Side-chain swaps in a nanobody designed against a HicB-like antitoxin

The target was a HicB-like antitoxin of toxin-antitoxin system domain-containing protein, taken as the sequence: MKFAPKGKGSGVKSHIFKVVIEEDRFEDGRKAYHASCPALWGCHTWGHTAEEALANIQEAVELYVEDLRAAGEPIPVDPDRGAVEWPSPSVAINV

The starting nanobody, numbered sequentially rather than by an antibody scheme, was: QVQLVESGGGLVQPGRSLRLSCAASGYSLSRAMTAWYRQAPGKQRELVASILFARITTYADSVKGRFTISRDNGKNTVYLQMNSLKPEDTAVYYCNVNGNEYWGQGTQVTVSS

In silico complex, binder last:
Amino acid sequence: MKFAPKGKGSGVKSHIFKVVIEEDRFEDGRKAYHASCPALWGCHTWGHTAEEALANIQEAVELYVEDLRAAGEPIPVDPDRGAVEWPSPSVAINV
Amino acid sequence: QVQLVESGGGLVQPGRSLRLSCAASGYSLSRAMTAWYRQAPGKQRELVASILFARITTYADSVKGRFTISRDNGKNTVYLQMNSLKPEDTAVYYCNVNGNEYWGQGTQVTVSS
């Protein structure tokens, strides 16, 4: 088997969001890593390492989308801000 | 337009507590990051604590264990509980929403004997 069969007709879609991680500083002068998701207004977190900031923004995006769905609001699709919809399931990896 | 009003600052002795409030109006902040920054004289504004979804929190190491950020979504208000205050905590404390976008007017905290 060289590939897994694709599902069709389930309605499952992937929503992919760009995140940005930048260096910042905590009040004690130590490095802070600011993570944001441009397509989701207010979706900002910090971490003490880039890895922590990435984990935090991953959780934040998941909670944000969950909250939008619970409220019956559309999940943003905005290619200019890095939010795209893929018509099938997907897997993303950071290398 | 989002408007942010901080309150709860004051003059206190070392070792005492204060609770800061940041009340927001104009928009619901249930999905927005809210943060407390502080600025001591002659220094830049620097991050103290942040909260998103009442669950994702980050603290500067110098305040971890002494300060607690929290949010009441029903009141559209964010709090900073400051325990075991030290003279080094003296600063103007600012509430911030959505990174650099919205700031309150600031509330002064002075810790001195």
């Amino acid at each position: 088997m060289k590939f897994a069969p694709k599902g069709k007709g389930s309605g499952v879609k992937s929503h992919i969001f760009k995140v940005v991680i930048e260096e910042d500083r905590f009040e004690d002068g130590r490095k802070a890593y600011h993570a944001s998701c441009p397509a989701l207004w207010g979706c900002h977190t910090w971490g003490h390492t880039a890895e922590e900031a990435l984990a935090n923004i991953q959780e934040a995006v998941e909670l944000y989308v969950e909250d939008l769905r619970a409220a019956g609001e559309p999940i943003p699709v905005d290619p200019d801000r890095g939010a795209v919809e893929w018509p099938s399931p997907s897997v993303a990896i950071n290398v | 337009q989002v408007q942010l009003v901080e309150s709860g600052g004051g003059l206190v002795q070392p070792g005492r507590s204060l609770r800061l409030s940041c009340a927001a109006s104009g928009y619901s902040l249930s999905r927005a990051m809210t943060a407390w920054y502080r600025q001591a004289p002659g220094k830049q504004r620097e991050l103290v604590a942040s909260i998103l979804f009442a669950r994702i929190t980050t603290y500067a190491d110098s305040v971890k264990g002494r300060f607690t950020i929290s949010r009441d979504n029903g009141k559209n208000t964010v709090y900073l509980q400051m325990n075991s205050l030290k003279p080094e905590d003296t600063a103007v404390y600012y509430c911030n929403v959505n990174g650099n976008e919205y700031w309150g007017q600031g509330t002064q905290v002075t810790v001195s004997s």

Nothing was measured at the bench, and all structures and effects on binding were a model's predictions.

The first trial made the swap F53Y in the binder's CDR2, and its predicted effect was negative. Phe53 had rested against Leu63 and Tyr64 on a target helix, whereas the tyrosine variant could not be placed reliably. An added hydroxyl may have been unwelcome on this hydrophobic patch. The starting design remained the template, the best design so far and the basis for the next swap.

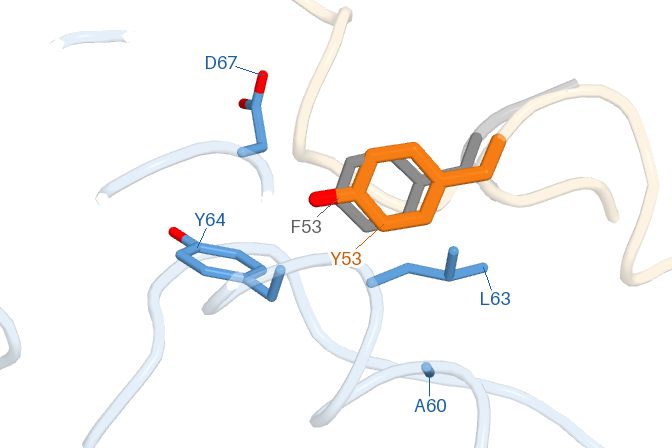
F53Y beside target Leu63 and Tyr64, with the old side chain in gray, the new one in orange and target residues in blue. Throughout, dashed lines are the polar contacts of just the one model drawn; the description keeps to bonds found in a majority of the models.

M33Q/T58I, spanning CDR1 and CDR2, gave a large predicted loss. Binder Met33 had lain against target His44 and Trp46, while Thr58 had touched target Phe26 and Trp46 and hydrogen-bonded to the Trp46 backbone. An isoleucine side chain cannot form such a bond, but the variant's position was uncertain, and this trial alone could not divide the blame.

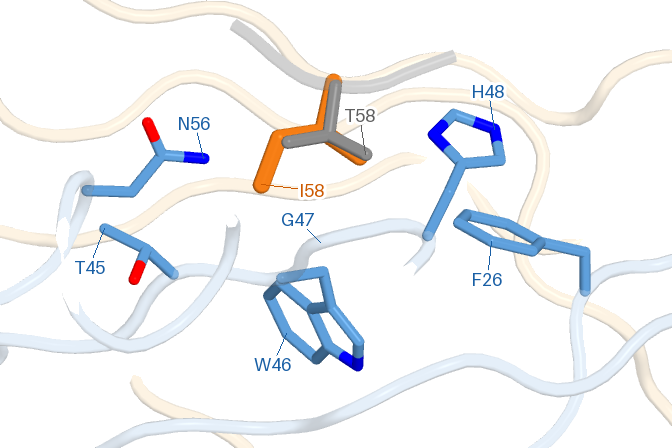
T58I, overlaid on the earlier design's pose, near target Phe26 and Trp46.

With M33Q alone, predicted binding was stronger, and the variant became the template. Gln33 kept the main-chain hydrogen bond to target Gly42 and the packing against His44 and Trp46, while binder Val97 lost touch with target Trp41. These contacts did not explain the gain. The result did point to T58I as the likely cause of the preceding loss.

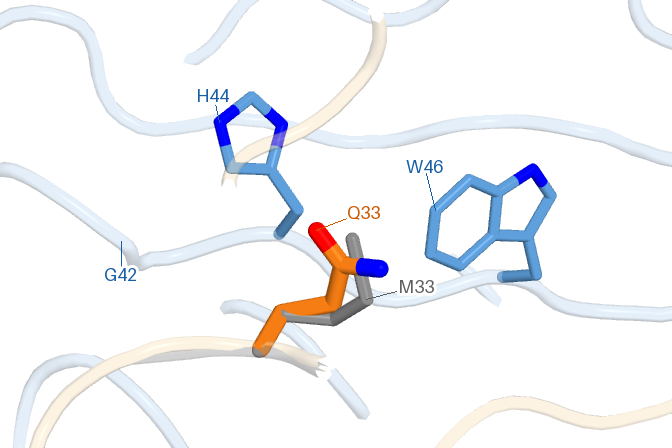
M33Q with target Gly42, His44 and Trp46.

The CDR3 swap G99Y was predicted to be helpful and was carried forward. Glycine had only grazed target His34 and His44, whereas Tyr99 lay against both and reached Trp46. These strand residues offered a surface of rings, which an aromatic side chain was plausibly well shaped to cover. Elsewhere, binder Glu101 gained packing on target Trp41 as Tyr27 and Ala32 lost theirs, and binder Arg31 parted from target Leu68.

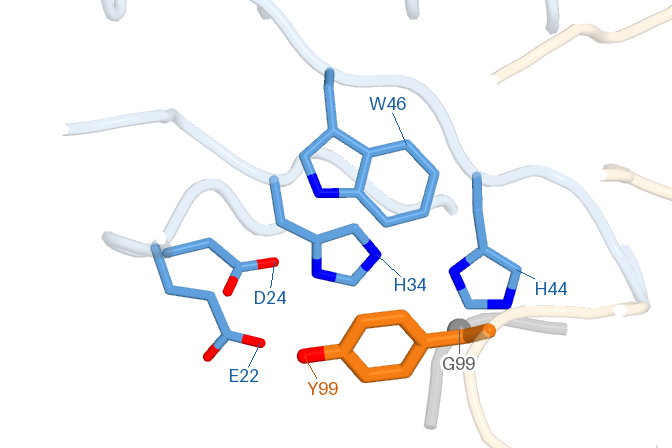
G99Y with target His34, His44 and Trp46.

Under A32L/L52M, in CDR1 and CDR2, the modelled interaction got stronger, and both swaps entered the template. Binder Ala32 had scarcely reached target Gly42, but Leu32 leaned on Trp41. Leu52 had met target Cys43, and the longer, more flexible Met52 extended to Thr45 and Tyr64 as well. Binder Tyr27 returned to target Trp41, and Asn98 recovered hydrogen bonds to target Gly42 and His44, although Ile56 and Glu101 gave up some contacts. Fuller hydrophobic packing was a reasonable explanation, but neither swap could be credited separately.

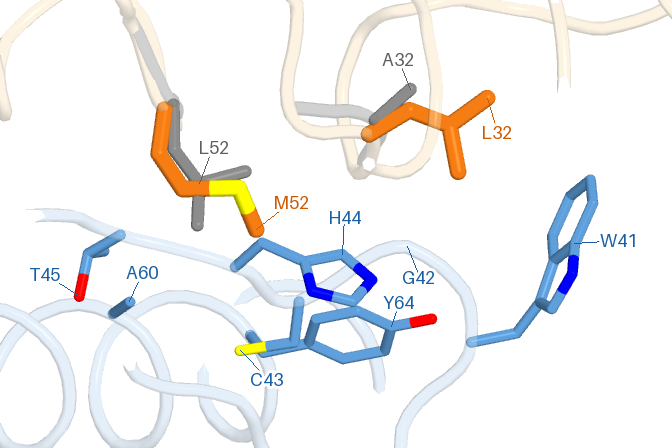
A32L/L52M among target Trp41, Cys43, Thr45 and Tyr64.

L32V was predicted to be harmless but no improvement, so the template kept leucine. Val32 still met target Trp41 and also touched Gly42. Binder Ile56 and Tyr102 picked up target Thr45 and Trp41, respectively, while Arg31 lost its packing against target Asp67. Either aliphatic side chain seemed adequate beside this target loop.

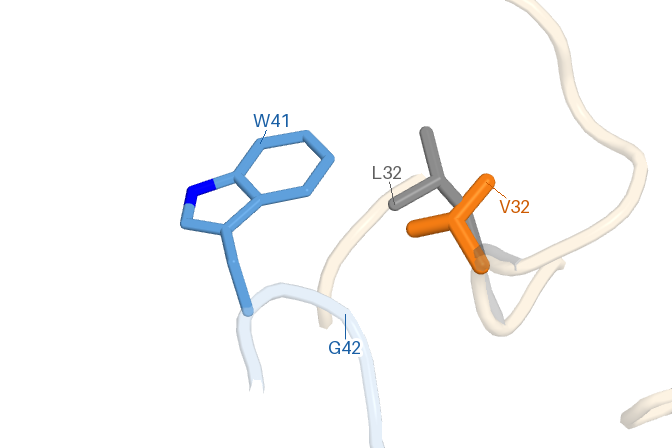
L32V next to target Trp41 and Gly42.

Predicted binding was far weaker with Y99T. Threonine hydrogen-bonded to target His34 and His44 and stayed in contact with them, but it fell short of Trp46. The new polar bonds apparently could not replace the broad coverage of the tyrosine ring.

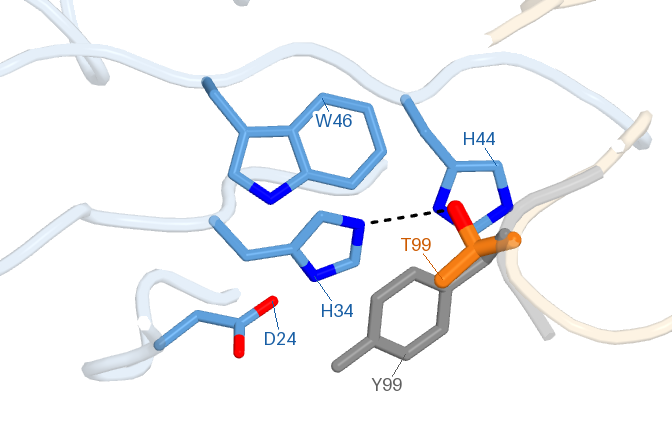
Y99T facing target His34, His44 and Trp46.

The paired swap Q33Y/S50N had a negative predicted effect. Tyr33 preserved the glutamine's contacts and added a hydrogen bond to target Trp46, and Asn50 in CDR2 touched Trp46 as serine had. In the binder's framework, however, Val48, Ala60 and Asp61 lost contacts with target Glu27, Phe26 and Asp28, respectively. The extra bulk around Trp46 may have nudged the binder away from that stretch, though the swaps' separate roles were unknown.

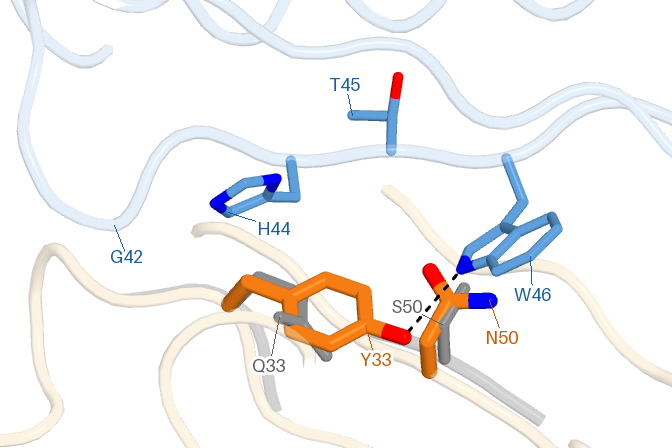
Q33Y/S50N near target Gly42, His44 and Trp46.

Y99P was predicted to be very harmful. It removed the ring that had covered target His34, His44 and Trp46, and no dependable model of the complex emerged. Proline also restricts the backbone and lacks an amide hydrogen, so it may have distorted CDR3 as well.

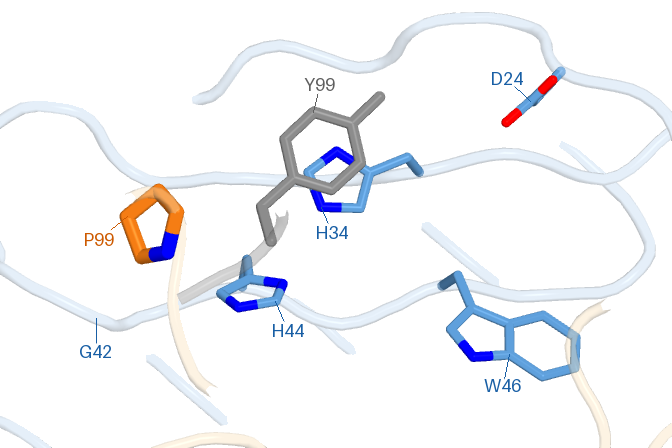
Y99P alongside target His34, His44 and Trp46.

In CDR2, I56N weakened the modelled interaction. The binder's isoleucine had sat against Asn56, Glu59 and Ala60 of the target helix. Its replacement traded that packing for hydrogen bonds to Glu59 and to the backbone of the target's own Asn56. An amide must shed water to form such bonds, which may be why a nonpolar side chain served better here.

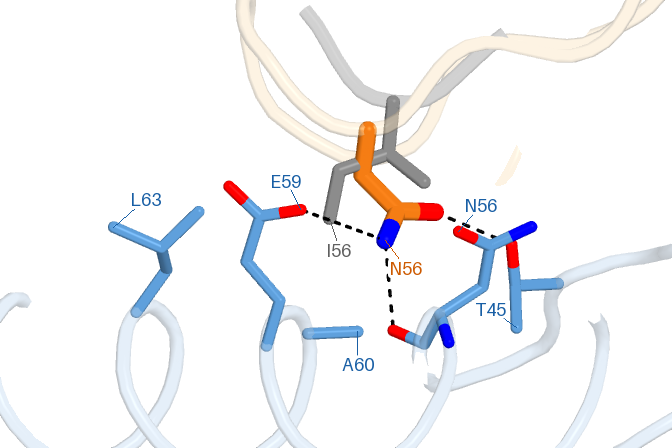
The binder swap I56N against target Asn56, Glu59 and Ala60.

M52N brought a large predicted loss. Methionine had spanned target Cys43, Thr45 and Tyr64, linking loop, strand and helix, whereas asparagine touched and hydrogen-bonded to Thr45 alone. Neighbouring CDR2 contacts along the helix were also rearranged. The site appeared to need more reach and hydrophobic surface than a short amide could offer.

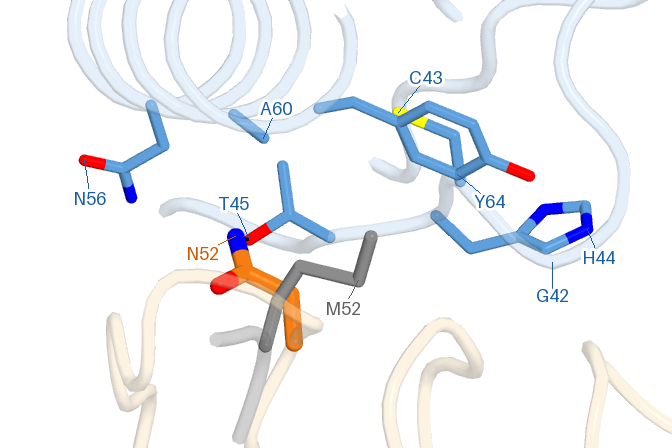
M52N among target Cys43, Thr45 and Tyr64.

The CDR1 swap Y27Q left predicted binding essentially unchanged and was not adopted. Gln27 rested on target Trp41 as tyrosine had, and binder Tyr102 joined it there. This contact did not seem to depend on an aromatic ring at position 27.

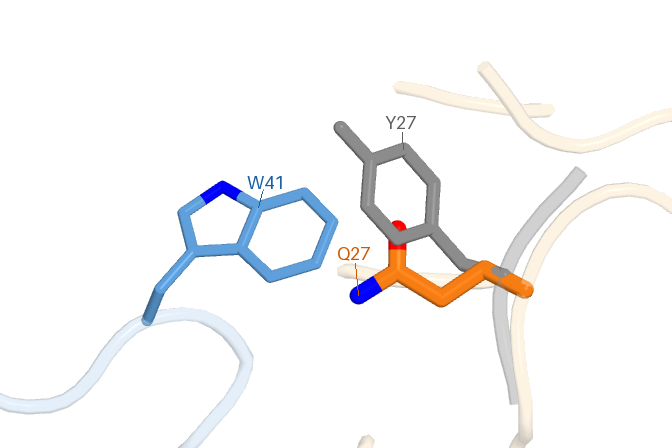
Y27Q beside target Trp41.

For R31S/N98T, in CDR1 and CDR3, the predicted effect was strongly negative. Binder Arg31 had lain against target Tyr64 and Asp67 and formed salt bridges with Asp67 and Glu73. Binder Asn98 had hydrogen-bonded to target His44 and the Gly42 backbone. Serine lacks arginine's charge and length, and threonine lacks asparagine's amide, so either change could have mattered. The modelled complex was too uncertain to show which contacts survived.

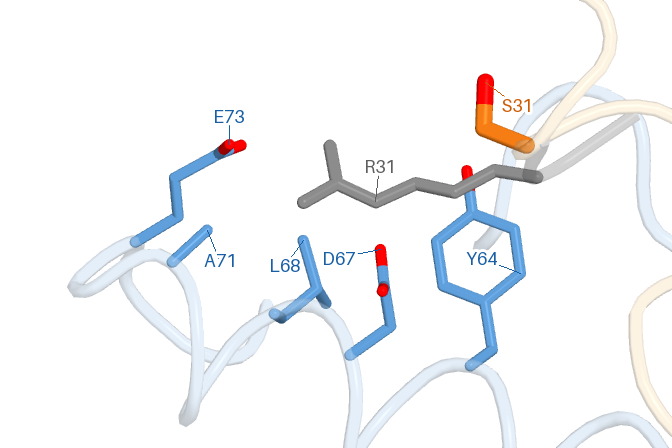
R31S, overlaid on the earlier design's pose, near target Tyr64, Asp67 and Glu73.

With L32P/Y99G, the modelled interaction became much weaker. Pro32 kept the contact with target Trp41 and added Gly42, but Gly99 merely brushed His44, giving up the packing on His34 and Trp46. Binder Asp61 and Ser62 also lost hydrogen bonds to target Asp28. Removal of the tyrosine was the likelier cause, given the earlier swaps at position 99, although a cost from proline could not be excluded.

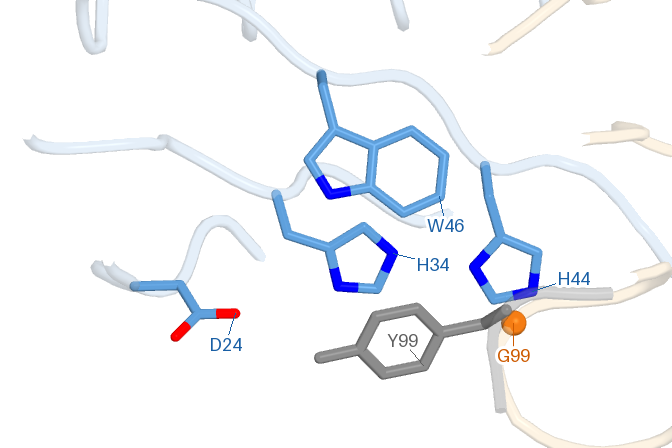
Y99G opposite target His34, His44 and Trp46.

L32F made predicted binding far weaker. Leucine had fitted against target Trp41, while the phenylalanine variant found no well-defined position on the target. Since alanine, valine and leucine had all been accommodated, the rigid ring was probably too large for the space beside this loop.

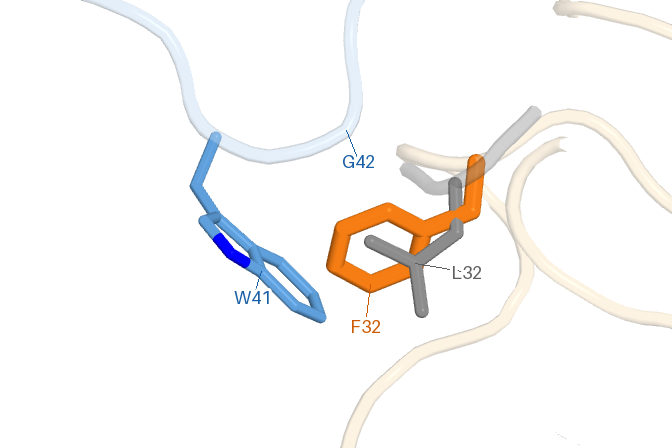
L32F at target Trp41 and Gly42.

The combination R31K/I56V was predicted to be highly harmful. No trustworthy arrangement was obtained, so only the old contacts offered clues. Lysine kept the positive charge but lacked the broad guanidinium group with which Arg31 had bridged target Asp67 and Glu73. Valine offered less surface than isoleucine to target Asn56, Glu59 and Ala60. Either swap, or both together, may have loosened the fit along the helix.

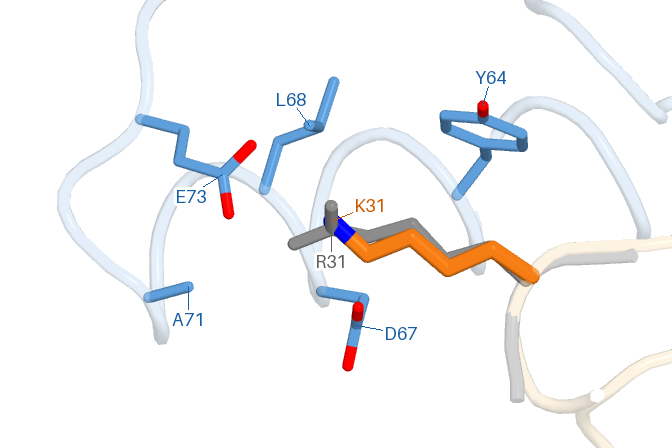
R31K, overlaid on the earlier design's pose, with target Tyr64, Asp67 and Glu73.

Y59W, in CDR2, led to a predicted loss. Tyr59 had hydrogen-bonded through its backbone to target His48, whereas tryptophan lay against target Ala32, Trp46 and His48. Among other shifts, the binder's framework lost the packing of Arg38 and the main-chain hydrogen bond of Leu47, both with target Glu27. The larger ring may have won local contact at the expense of that anchorage.

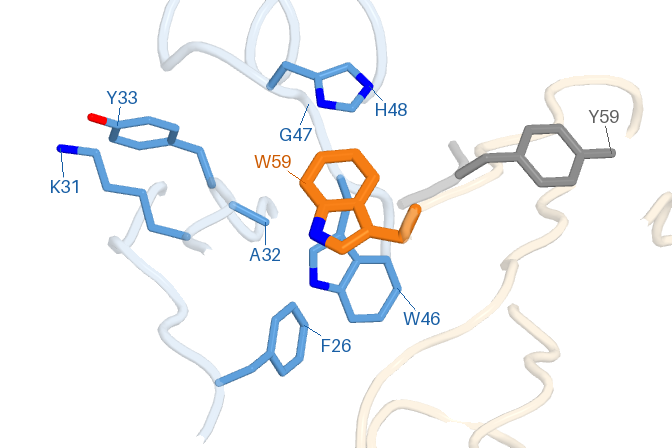
Y59W near target Ala32, Trp46 and His48.

M52L/Y99D had a large negative effect on predicted binding. Leu52 retained target Cys43 but no longer reached Thr45 or Tyr64. Asp99 touched target His34 and His44 and hydrogen-bonded to His34, yet missed Trp46, much as threonine had. Both swaps removed packing, and their shares of the loss could not be separated.

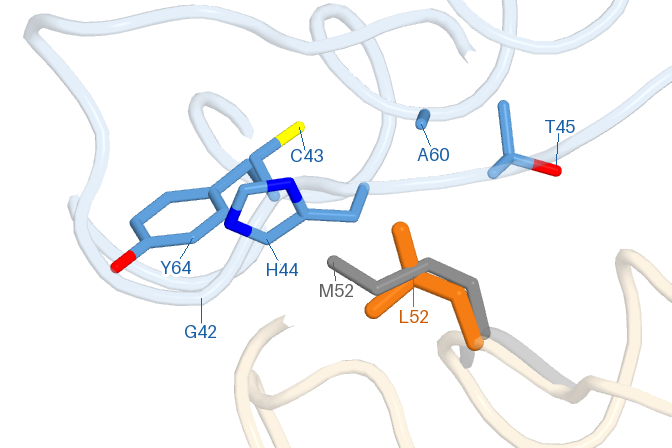
M52L with target Cys43, Thr45 and Tyr64.

The best design overall carried A32L/M33Q/L52M/G99Y. Its predicted binding was far stronger than that of the starting nanobody, and its interface was modelled with confidence.

Its sequence was: QVQLVESGGGLVQPGRSLRLSCAASGYSLSRLQTAWYRQAPGKQRELVASIMFARITTYADSVKGRFTISRDNGKNTVYLQMNSLKPEDTAVYYCNVNYNEYWGQGTQVTVSS

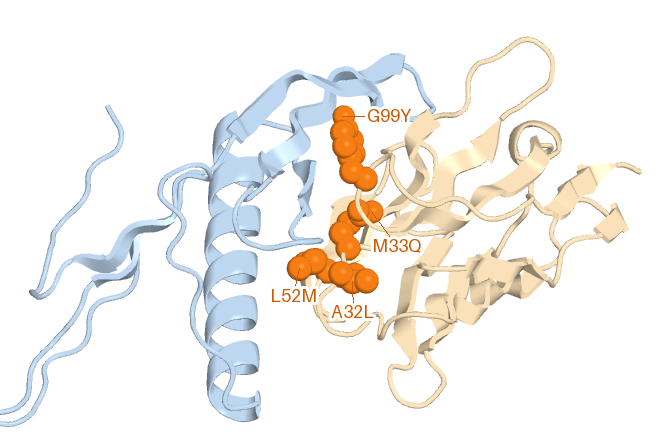
The whole final complex, with the target in pale blue, the binder in pale orange and the side chains of A32L/M33Q/L52M/G99Y as orange spheres.

Taken together, the predictions favoured a binder that covered the target's aromatic strand surface and the adjoining helix. The clearest preferences were for tyrosine at binder position 99, across target His34, His44 and Trp46, and for a long hydrophobic side chain at 52, reaching from Cys43 to Tyr64. Glutamine was preferred to methionine at 33, leucine or valine suited 32, and position 27 accepted tyrosine or glutamine. Along the helix, the favoured binder kept nonpolar Phe53 and Ile56, with Arg31 paired to target Asp67 and Glu73. Binder Thr58 and Asn98 supplied hydrogen bonds to the target backbone, although they, like Arg31, were changed only alongside other swaps. Framework residues, including Arg38, Leu47 and Asp61, held the target stretch from Phe26 to Arg30.

The predictions argued against trading packing for short polar side chains at 52, 56 or 99, even where new hydrogen bonds formed. They also disfavoured glycine or proline at 99, a hydroxyl on the ring at 53, phenylalanine at 32, and added bulk at 59 or at 33 and 50 together, which coincided with lost framework contacts around target Glu27.